The target was the stress-response A/B barrel domain-containing protein from Schumannella.

Target sequence: MLRHVLIFTLKSDDPTEKAHQVAEIRAKLVGLMDVIPEIKRMDVPADSTGIPRNGDFAIDSDFDDAAGLQAYIDHPAHVEVAKFIGTLVASRAAIDFTL

Starting nanobody, numbered sequentially along its chain: QVQLQESGGGLVQAGGSLRLSCAASGGISNLAIIAWFRQAPGKAREFAAGIYIKGGITDYEDSVKGRFTISRDNAKNTMYLQMNSLKPEDTAVYYCAAGRYSREVFLGLEEDYDYWGKGTQVTVSS

In silico complex, binder last:
């Protein structure tokens, strides 16, 4: 099992706009499970604290192995969602690790 | 080691067209994304148009869709931005940018771009 975790900050400073954007991002990412069988788990939690140094949301996902993660990354449906996410975010960090 | 050189900027009247070029040299084999960003006076630099190199998939900022076309000539390692129906609000410094291979890259995320050109001025008069 390979866990793929990203943490993002959004460009927006408006909490209402941020909540809407995270909800839309979550819907698009979770929806990829319908067409990308390599995704074994997809969670998209929002930061609930408002602490200024925290990120705004995360991608917390599982794949069988690196080949499964690569298939997800390269999938055309994922690329379209990545384009959308890229319009909204200011930064990201990532970690991939085995369980 | 990747060097990016923009050209083709200038002054043009509203409704006109310009074609920008970005020539890439150096260690370009590991690039994953290439794009144009623009910075209007007094504003933050923003994504305008870009390409995922592997699949050739393109994206555009909403205000330029239908007017701008990004393309690439792989033999010349050159990216182009065809800008049609130019408006005064398109006035900006246009930067060519390229990002190295990473497991996952986001075309509109400025921090994913490791290499930047010096920029070329585009001025659209009313």
């Amino acid at each position: 099992m390979l866990r793929h975790v990203l943490i993002f900050t959004l460009k927006s400073d408006d909490p209402t706009e941020k909540a809407h954007q995270v909800a839309e991002i979550r819907a698009k990412l979770v929806g990829l499970m319908d067409v990308i069988p390599e995704i074994k788990r997809m969670d998209v939690p929002a930061d609930s604290t408002g602490i200024p140094r925290n990120g705004d949301f995360a991608i917390d996902s599982d794949f069988d192995d690196a080949a499964g993660l690569q298939a997800y990354i390269d999938h055309p449906a994922h690329v379209e969602v990545a384009k959308f996410i890229g319009t909204l975010v200011a930064s990201r960090a990532a970690i991939d690790f085995t369980l | 080691q990747v060097q990016l050189q923009e050209s083709g900027g200038g002054l043009v009247q509203a409704g006109g067209s310009l074609r920008l070029s970005c020539a890439a040299s150096g260690g370009i084999s590991n690039l994953a994304i290439i794009a144009w960003f623009r910075q209007a006076p007094g504003k933050a630099r923003e994504f305008a148009a870009g390409i995922y190199i592997k699949g050739g998939i393109t994206d555009y900022e909403d205000s330029v869709k239908g007017r701008f076309t990004i393309s690439r000539d792989n033999a010349k390692n050159t990216m182009y931005l065809q800008m049609n129906s130019l408006k005064p609000e398109d006035t900006a410094v246009y930067y060519c940018a390229a990002g190295r291979y990473s497991r996952e890259v986001f075309l509109g995320l400025e921090e994913d771009y490791d290499y930047w050109g010096k920029g070329t001025q585009v001025t659209v008069s009313s």

All structures and binding outcomes here came from computational predictions, not measurements.

## Mutant 1: Arg103Leu

Changing the binder's arginine 103 to leucine, in CDR3, left predicted binding about the same. Both side chains rested against the target's Leu69 and Ile73, which suggested that arginine's charge added little beside these nonpolar residues. The starting design remained the baseline.

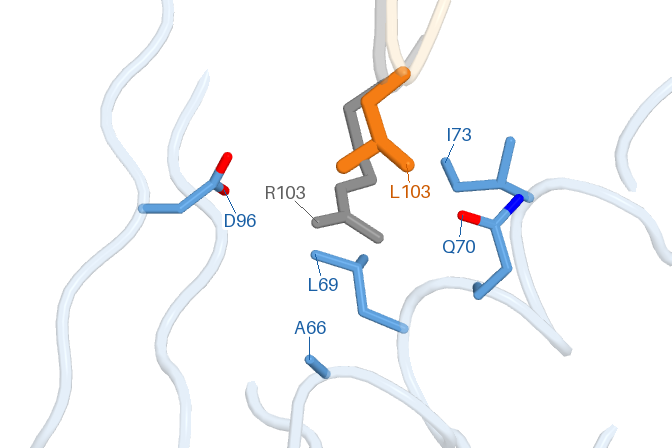
Arginine 103 to leucine, with the old side chain in gray, the new one in orange, and target residues including Leu69 and Ile73 in blue. Only one of the repeated predictions is pictured each time, with dashes for its possible hydrogen bonds; the text follows the consensus of the predictions, so the two can differ.

## Mutant 2: Phe106Leu

The CDR3 substitution of phenylalanine 106 to leucine gave a poorer predicted binder. Phenylalanine had reached the target's strand residues Leu6, Phe8 and Arg92 and its helical Ala82 and Ile85. Leucine met only Ala82 and Gly86 on the helix, and the binder's Leu109 lost contact with target Arg92. The smaller side chain probably filled this largely hydrophobic pocket less well, and it was not kept.

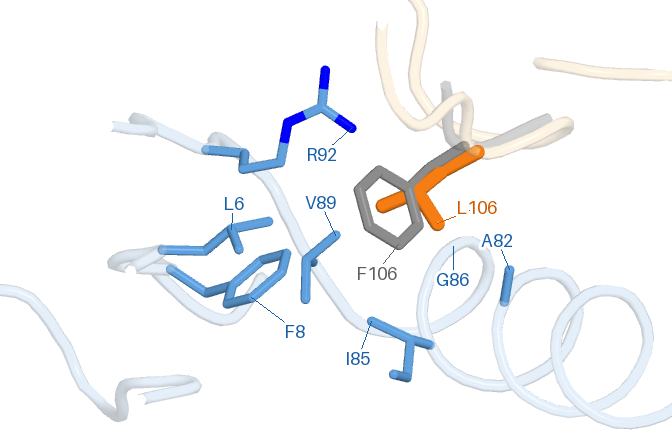
Phenylalanine 106 to leucine, with target residues including Leu6, Phe8, Ala82 and Gly86.

## Mutant 3: Thr58Leu

In CDR2, threonine 58 to leucine was predicted to diminish binding greatly. Threonine had formed a backbone hydrogen bond to the target's Lys83, whereas the mutant could not be placed reliably on the target. Leucine has the same backbone groups, so that contact alone did not explain the result. Threonine stayed.

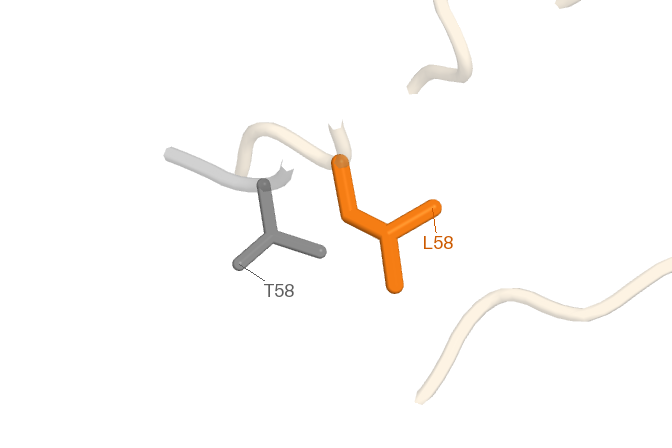
Threonine 58 to leucine, with no target residue near enough to be drawn.

## Mutant 4: Phe106Tyr

With phenylalanine 106 changed to tyrosine, the nanobody was expected to bind about as well as the baseline. The new ring kept the target's Phe8, Ala82 and Ile85 and added Gly86, while giving up Leu6 and Arg92. The binder's Leu109 again parted from target Arg92, so that loss alone seemed tolerable. An aromatic ring apparently preserved the packing that mattered, but the baseline was unchanged.

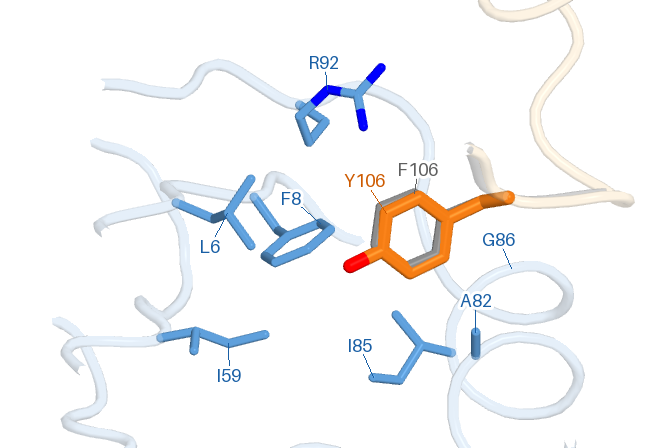
Phenylalanine 106 to tyrosine, with target residues including Phe8, Ala82, Ile85 and Gly86.

## Mutant 5: Arg103Gly

Changing arginine 103 to glycine was predicted to boost binding. Packing against the target's Leu69 and Ile73 dwindled to a glancing contact with Ile73, while the binder's Asp59, in CDR2, gained a salt bridge to target Lys83. Removing the side chain, or freeing the backbone, may have let the loops settle more comfortably. This mutant became the baseline.

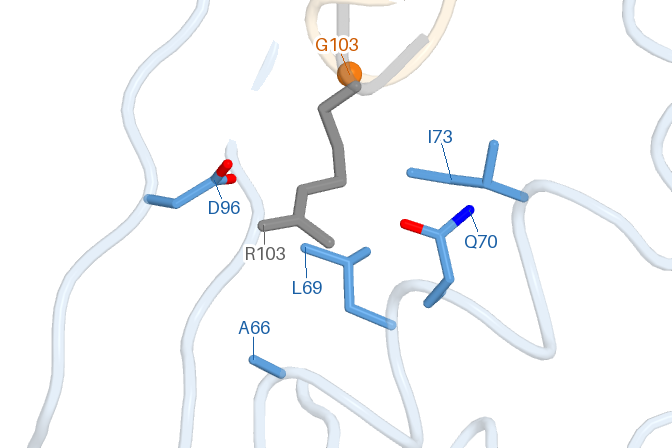
Arginine 103 to glycine, with target residues including Leu69, Gln70 and Ile73.

## Mutant 6: Gly55Tyr

The CDR2 substitution of glycine 55 to tyrosine made no appreciable difference to predicted binding. Glycine had no consistent partner, whereas tyrosine lay against the target's Asp74 and hydrogen-bonded to its backbone. The cost of ordering and desolvating a large side chain may have offset these additions. The substitution was not carried forward.

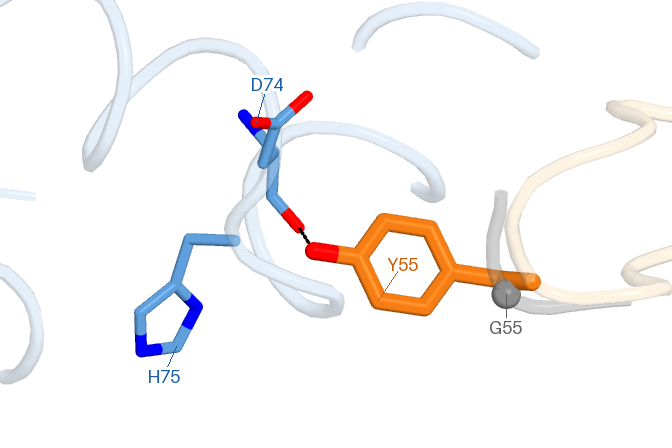
Glycine 55 to tyrosine, beside the target's Asp74 and His75.

## Mutant 7: Gly103His

Taking glycine 103 to histidine produced a much poorer predicted binder. Histidine leaned on the target's Leu69 in place of glycine's light touch on Ile73, and the binder's Leu109 lost its packing against target Arg92. Since arginine and leucine had also fared less well than glycine, side-chain bulk seemed unhelpful at this point in CDR3. Gly103 was retained.

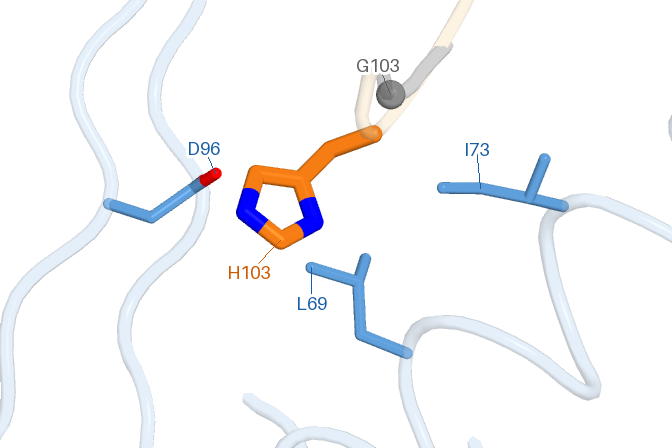
Glycine 103 to histidine, with the target's Leu69, Ile73 and Asp96.

## Mutant 8: Tyr101His

Predicted binding was essentially unchanged by tyrosine 101 to histidine, in CDR3. Tyrosine had both packed against and hydrogen-bonded to the target's Gln70, while histidine made no lasting contact. The interaction with Gln70 therefore appeared to bring little net benefit. The baseline stayed as it was.

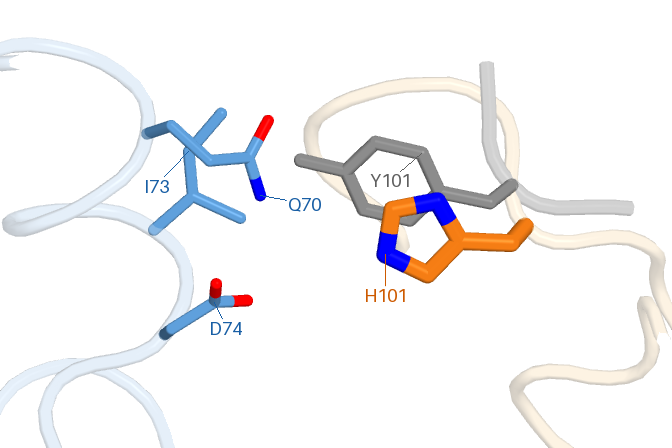
Tyrosine 101 to histidine, with the target's Gln70, Ile73 and Asp74.

## Mutant 9: Asp112Trp

The mutant carrying aspartate 112 to tryptophan, in CDR3, was expected to be a far weaker binder. Aspartate had formed a salt bridge with the target's strand residue Arg92, and with tryptophan no dependable binding arrangement emerged. The lost charge, the added bulk or both could have been responsible. Aspartate was kept.

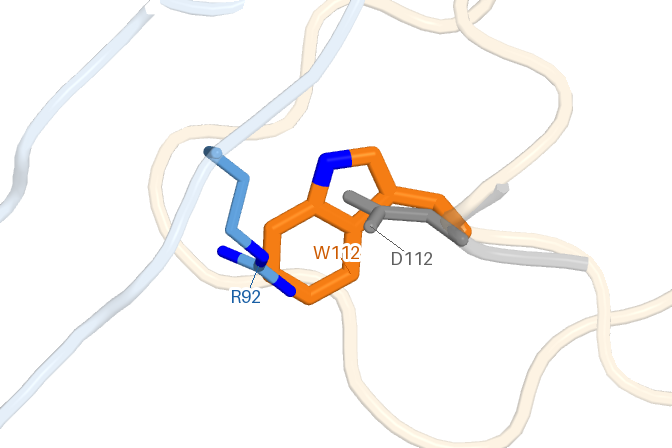
Aspartate 112 to tryptophan, with the mutant overlaid on the earlier design's pose beside the target's Arg92.

## Mutant 10: Phe106Leu with Gly103

Phenylalanine 106 to leucine, now made on the Gly103 baseline, was predicted to diminish binding sharply. The ring's contacts with the target's Leu6, Phe8, Ala82 and Ile85 gave way to Ala82 and Gly86 alone, and the salt bridge from binder Asp59 to target Lys83 disappeared. As before, leucine seemed unable to reach the strand side of the pocket, and it was discarded.

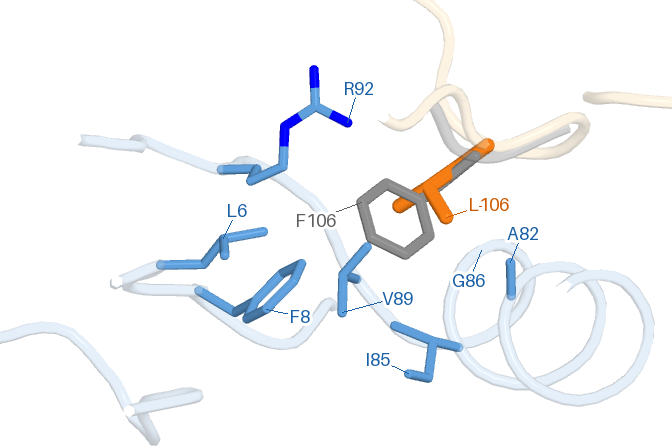
Phenylalanine 106 to leucine, with target residues including Leu6, Phe8, Ala82 and Ile85.

## Mutant 11: Tyr101Ala

Changing tyrosine 101 to alanine yielded a better predicted binder. The hydrogen bond and packing with the target's Gln70 were lost, as was the salt bridge between binder Asp59 and target Lys83, which thus looked dispensable. The contacts did not explain the gain. Histidine had also shed Gln70 without benefit, so alanine's small size may have suited the loop. The new baseline carried Ala101 and Gly103.

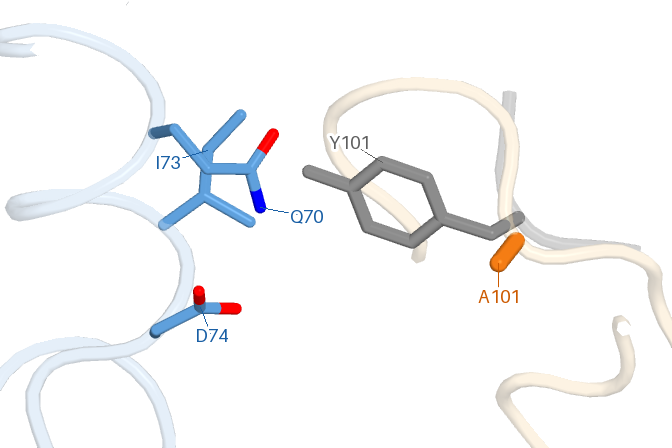
Tyrosine 101 to alanine, with the target's Gln70, Ile73 and Asp74.

## Mutant 12: Glu104Tyr

In CDR3, glutamate 104 to tyrosine made the nanobody a far poorer predicted binder. Glutamate had hydrogen-bonded to the target's His4 and His78, packed against both and against Ile73, and made a backbone hydrogen bond to Arg92. The mutant's position on the target was too uncertain to assign contacts. A bulky neutral ring was probably a poor match for a site that accepted a flexible carboxylate, and glutamate stayed.

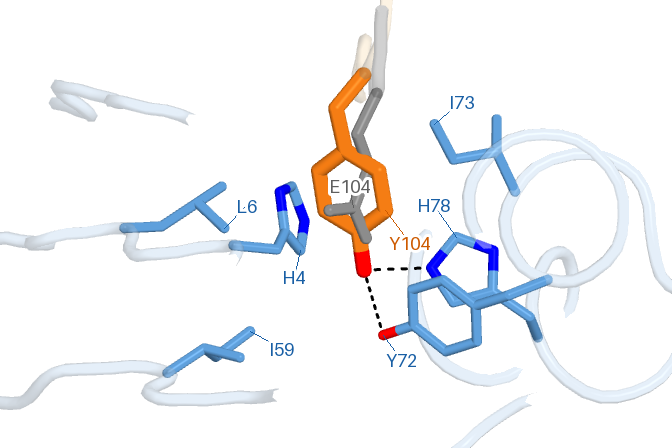
Glutamate 104 to tyrosine, with target residues including His4, Ile73 and His78.

## Mutant 13: Glu104Met

Glutamate 104 to methionine was expected to give a much weaker binder. Methionine preserved the backbone hydrogen bond to the target's Arg92 and packed against its Ile59 and His78, but the hydrogen bonds to His4 and His78 were gone. Because methionine has similar length and flexibility, the result pointed to the carboxylate as the important feature. The baseline did not change.

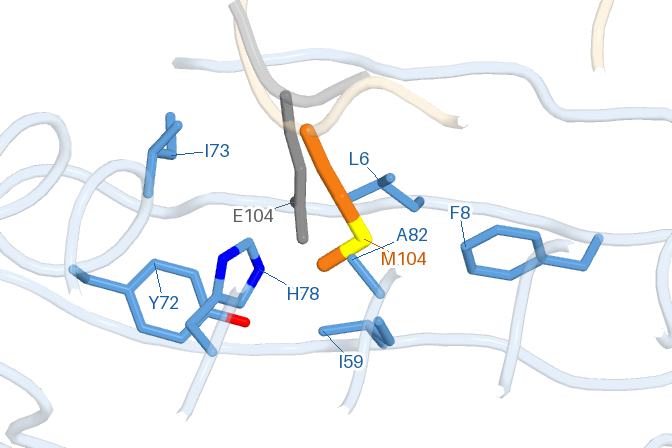
Glutamate 104 to methionine, with target residues including Ile59, Ile73 and His78.

## Mutant 14: Phe106Ile

The substitution of phenylalanine 106 to isoleucine was predicted to diminish binding severely. Of the ring's target partners, Leu6, Phe8, Ala82, Ile85 and Arg92, only Phe8 remained, and the binder's Glu104 stopped packing against target His4. Taken with the leucine mutants, this suggested that hydrophobicity was insufficient without the reach and flat face of a ring. Phenylalanine was retained.

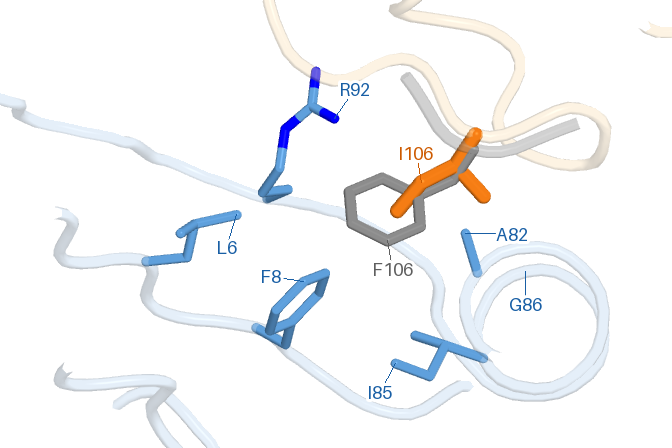
Phenylalanine 106 to isoleucine, with target residues including Leu6, Phe8, Ala82 and Ile85.

## Mutant 15: Gly55Ala

With glycine 55 changed to alanine, the nanobody was expected to be a stronger binder. Where glycine had made no persistent contact, alanine sat against the target's helical Val79, and the binder's Ile57 gained packing against target Glu80. A methyl group plausibly fitted this nonpolar spot, whereas the larger tyrosine had engaged target Asp74 to no advantage. Ala55 joined the baseline.

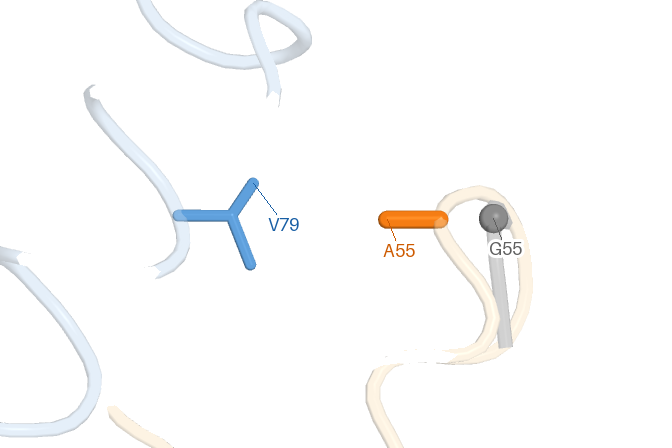
Glycine 55 to alanine, beside the target's Val79.

## Mutant 16: Glu104His

Changing glutamate 104 to histidine resulted in a much poorer predicted binder. Histidine packed more widely, against the target's His4, Leu6, Tyr72, Ile73 and His78, and kept the hydrogen bond to His78 and the backbone bond to Arg92. However, the hydrogen bond to His4 was lost, the binder's Phe106 exchanged target Leu6 for Gly86, and binder Leu109 came away from target Arg92. Extra packing apparently could not replace the carboxylate, and the substitution was dropped.

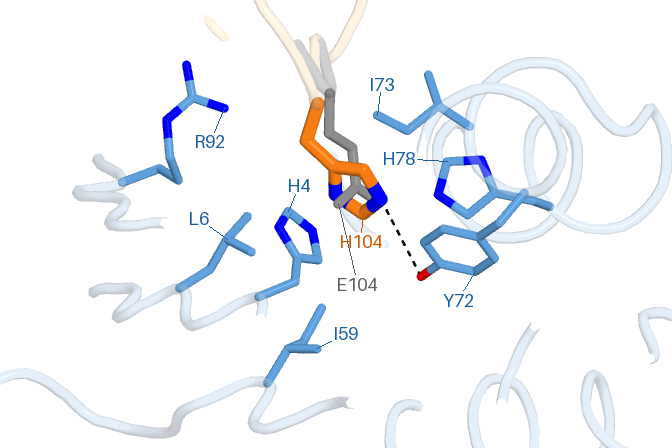
Glutamate 104 to histidine, with target residues including His4, Leu6, Tyr72 and His78.

## The resulting design and what the predictions favored

The best design combined glycine 55 to alanine, tyrosine 101 to alanine and arginine 103 to glycine, and was a far better predicted binder than the starting nanobody.

Final sequence: QVQLQESGGGLVQAGGSLRLSCAASGGISNLAIIAWFRQAPGKAREFAAGIYIKAGITDYEDSVKGRFTISRDNAKNTMYLQMNSLKPEDTAVYYCAAGRASGEVFLGLEEDYDYWGKGTQVTVSS

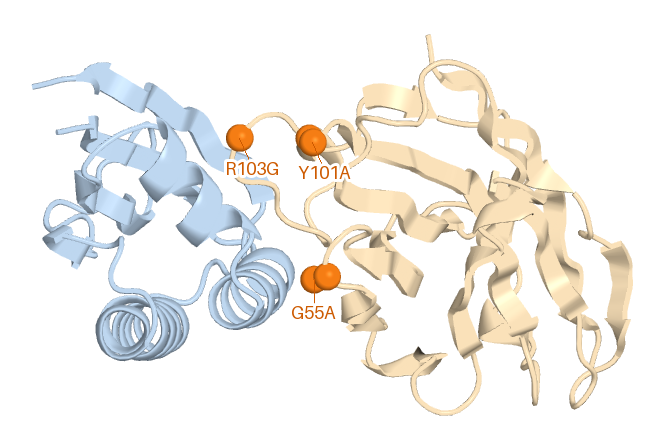
The whole final complex, with the target in pale blue, the binder in pale orange and the side chains that differ from the start as orange spheres.

In the confidently predicted final interface, CDR3 spanned the target's strands and helices. The predictions favored glutamate at binder position 104, hydrogen-bonded to target His4 and His78, and an aromatic ring at 106, either phenylalanine or tyrosine, against target Phe8, Ala82 and Ile85. They also favored keeping Asp112 paired with target Arg92, although only tryptophan was tried in its place. The binder's Leu109 and Glu111 covered the target's stretch from Val89 to Arg92 but were never varied.

CDR2 lay along the target's helical surface, with binder Tyr52, Ala55 and Ile57 on target Val79, binder Lys54 salt-bridged to target Asp74, and binder Tyr52, Thr58 and Asp59 meeting target Lys83. Here the predictions favored alanine at 55 and threonine over leucine at 58.

Small residues were also preferred just ahead of the CDR3 anchors, alanine at 101 and glycine at 103, even at the cost of direct contacts. The choices to avoid in the binder, by these predictions, were histidine at 103, tyrosine, methionine or histidine at 104, leucine or isoleucine at 106, leucine at 58 and tryptophan at 112.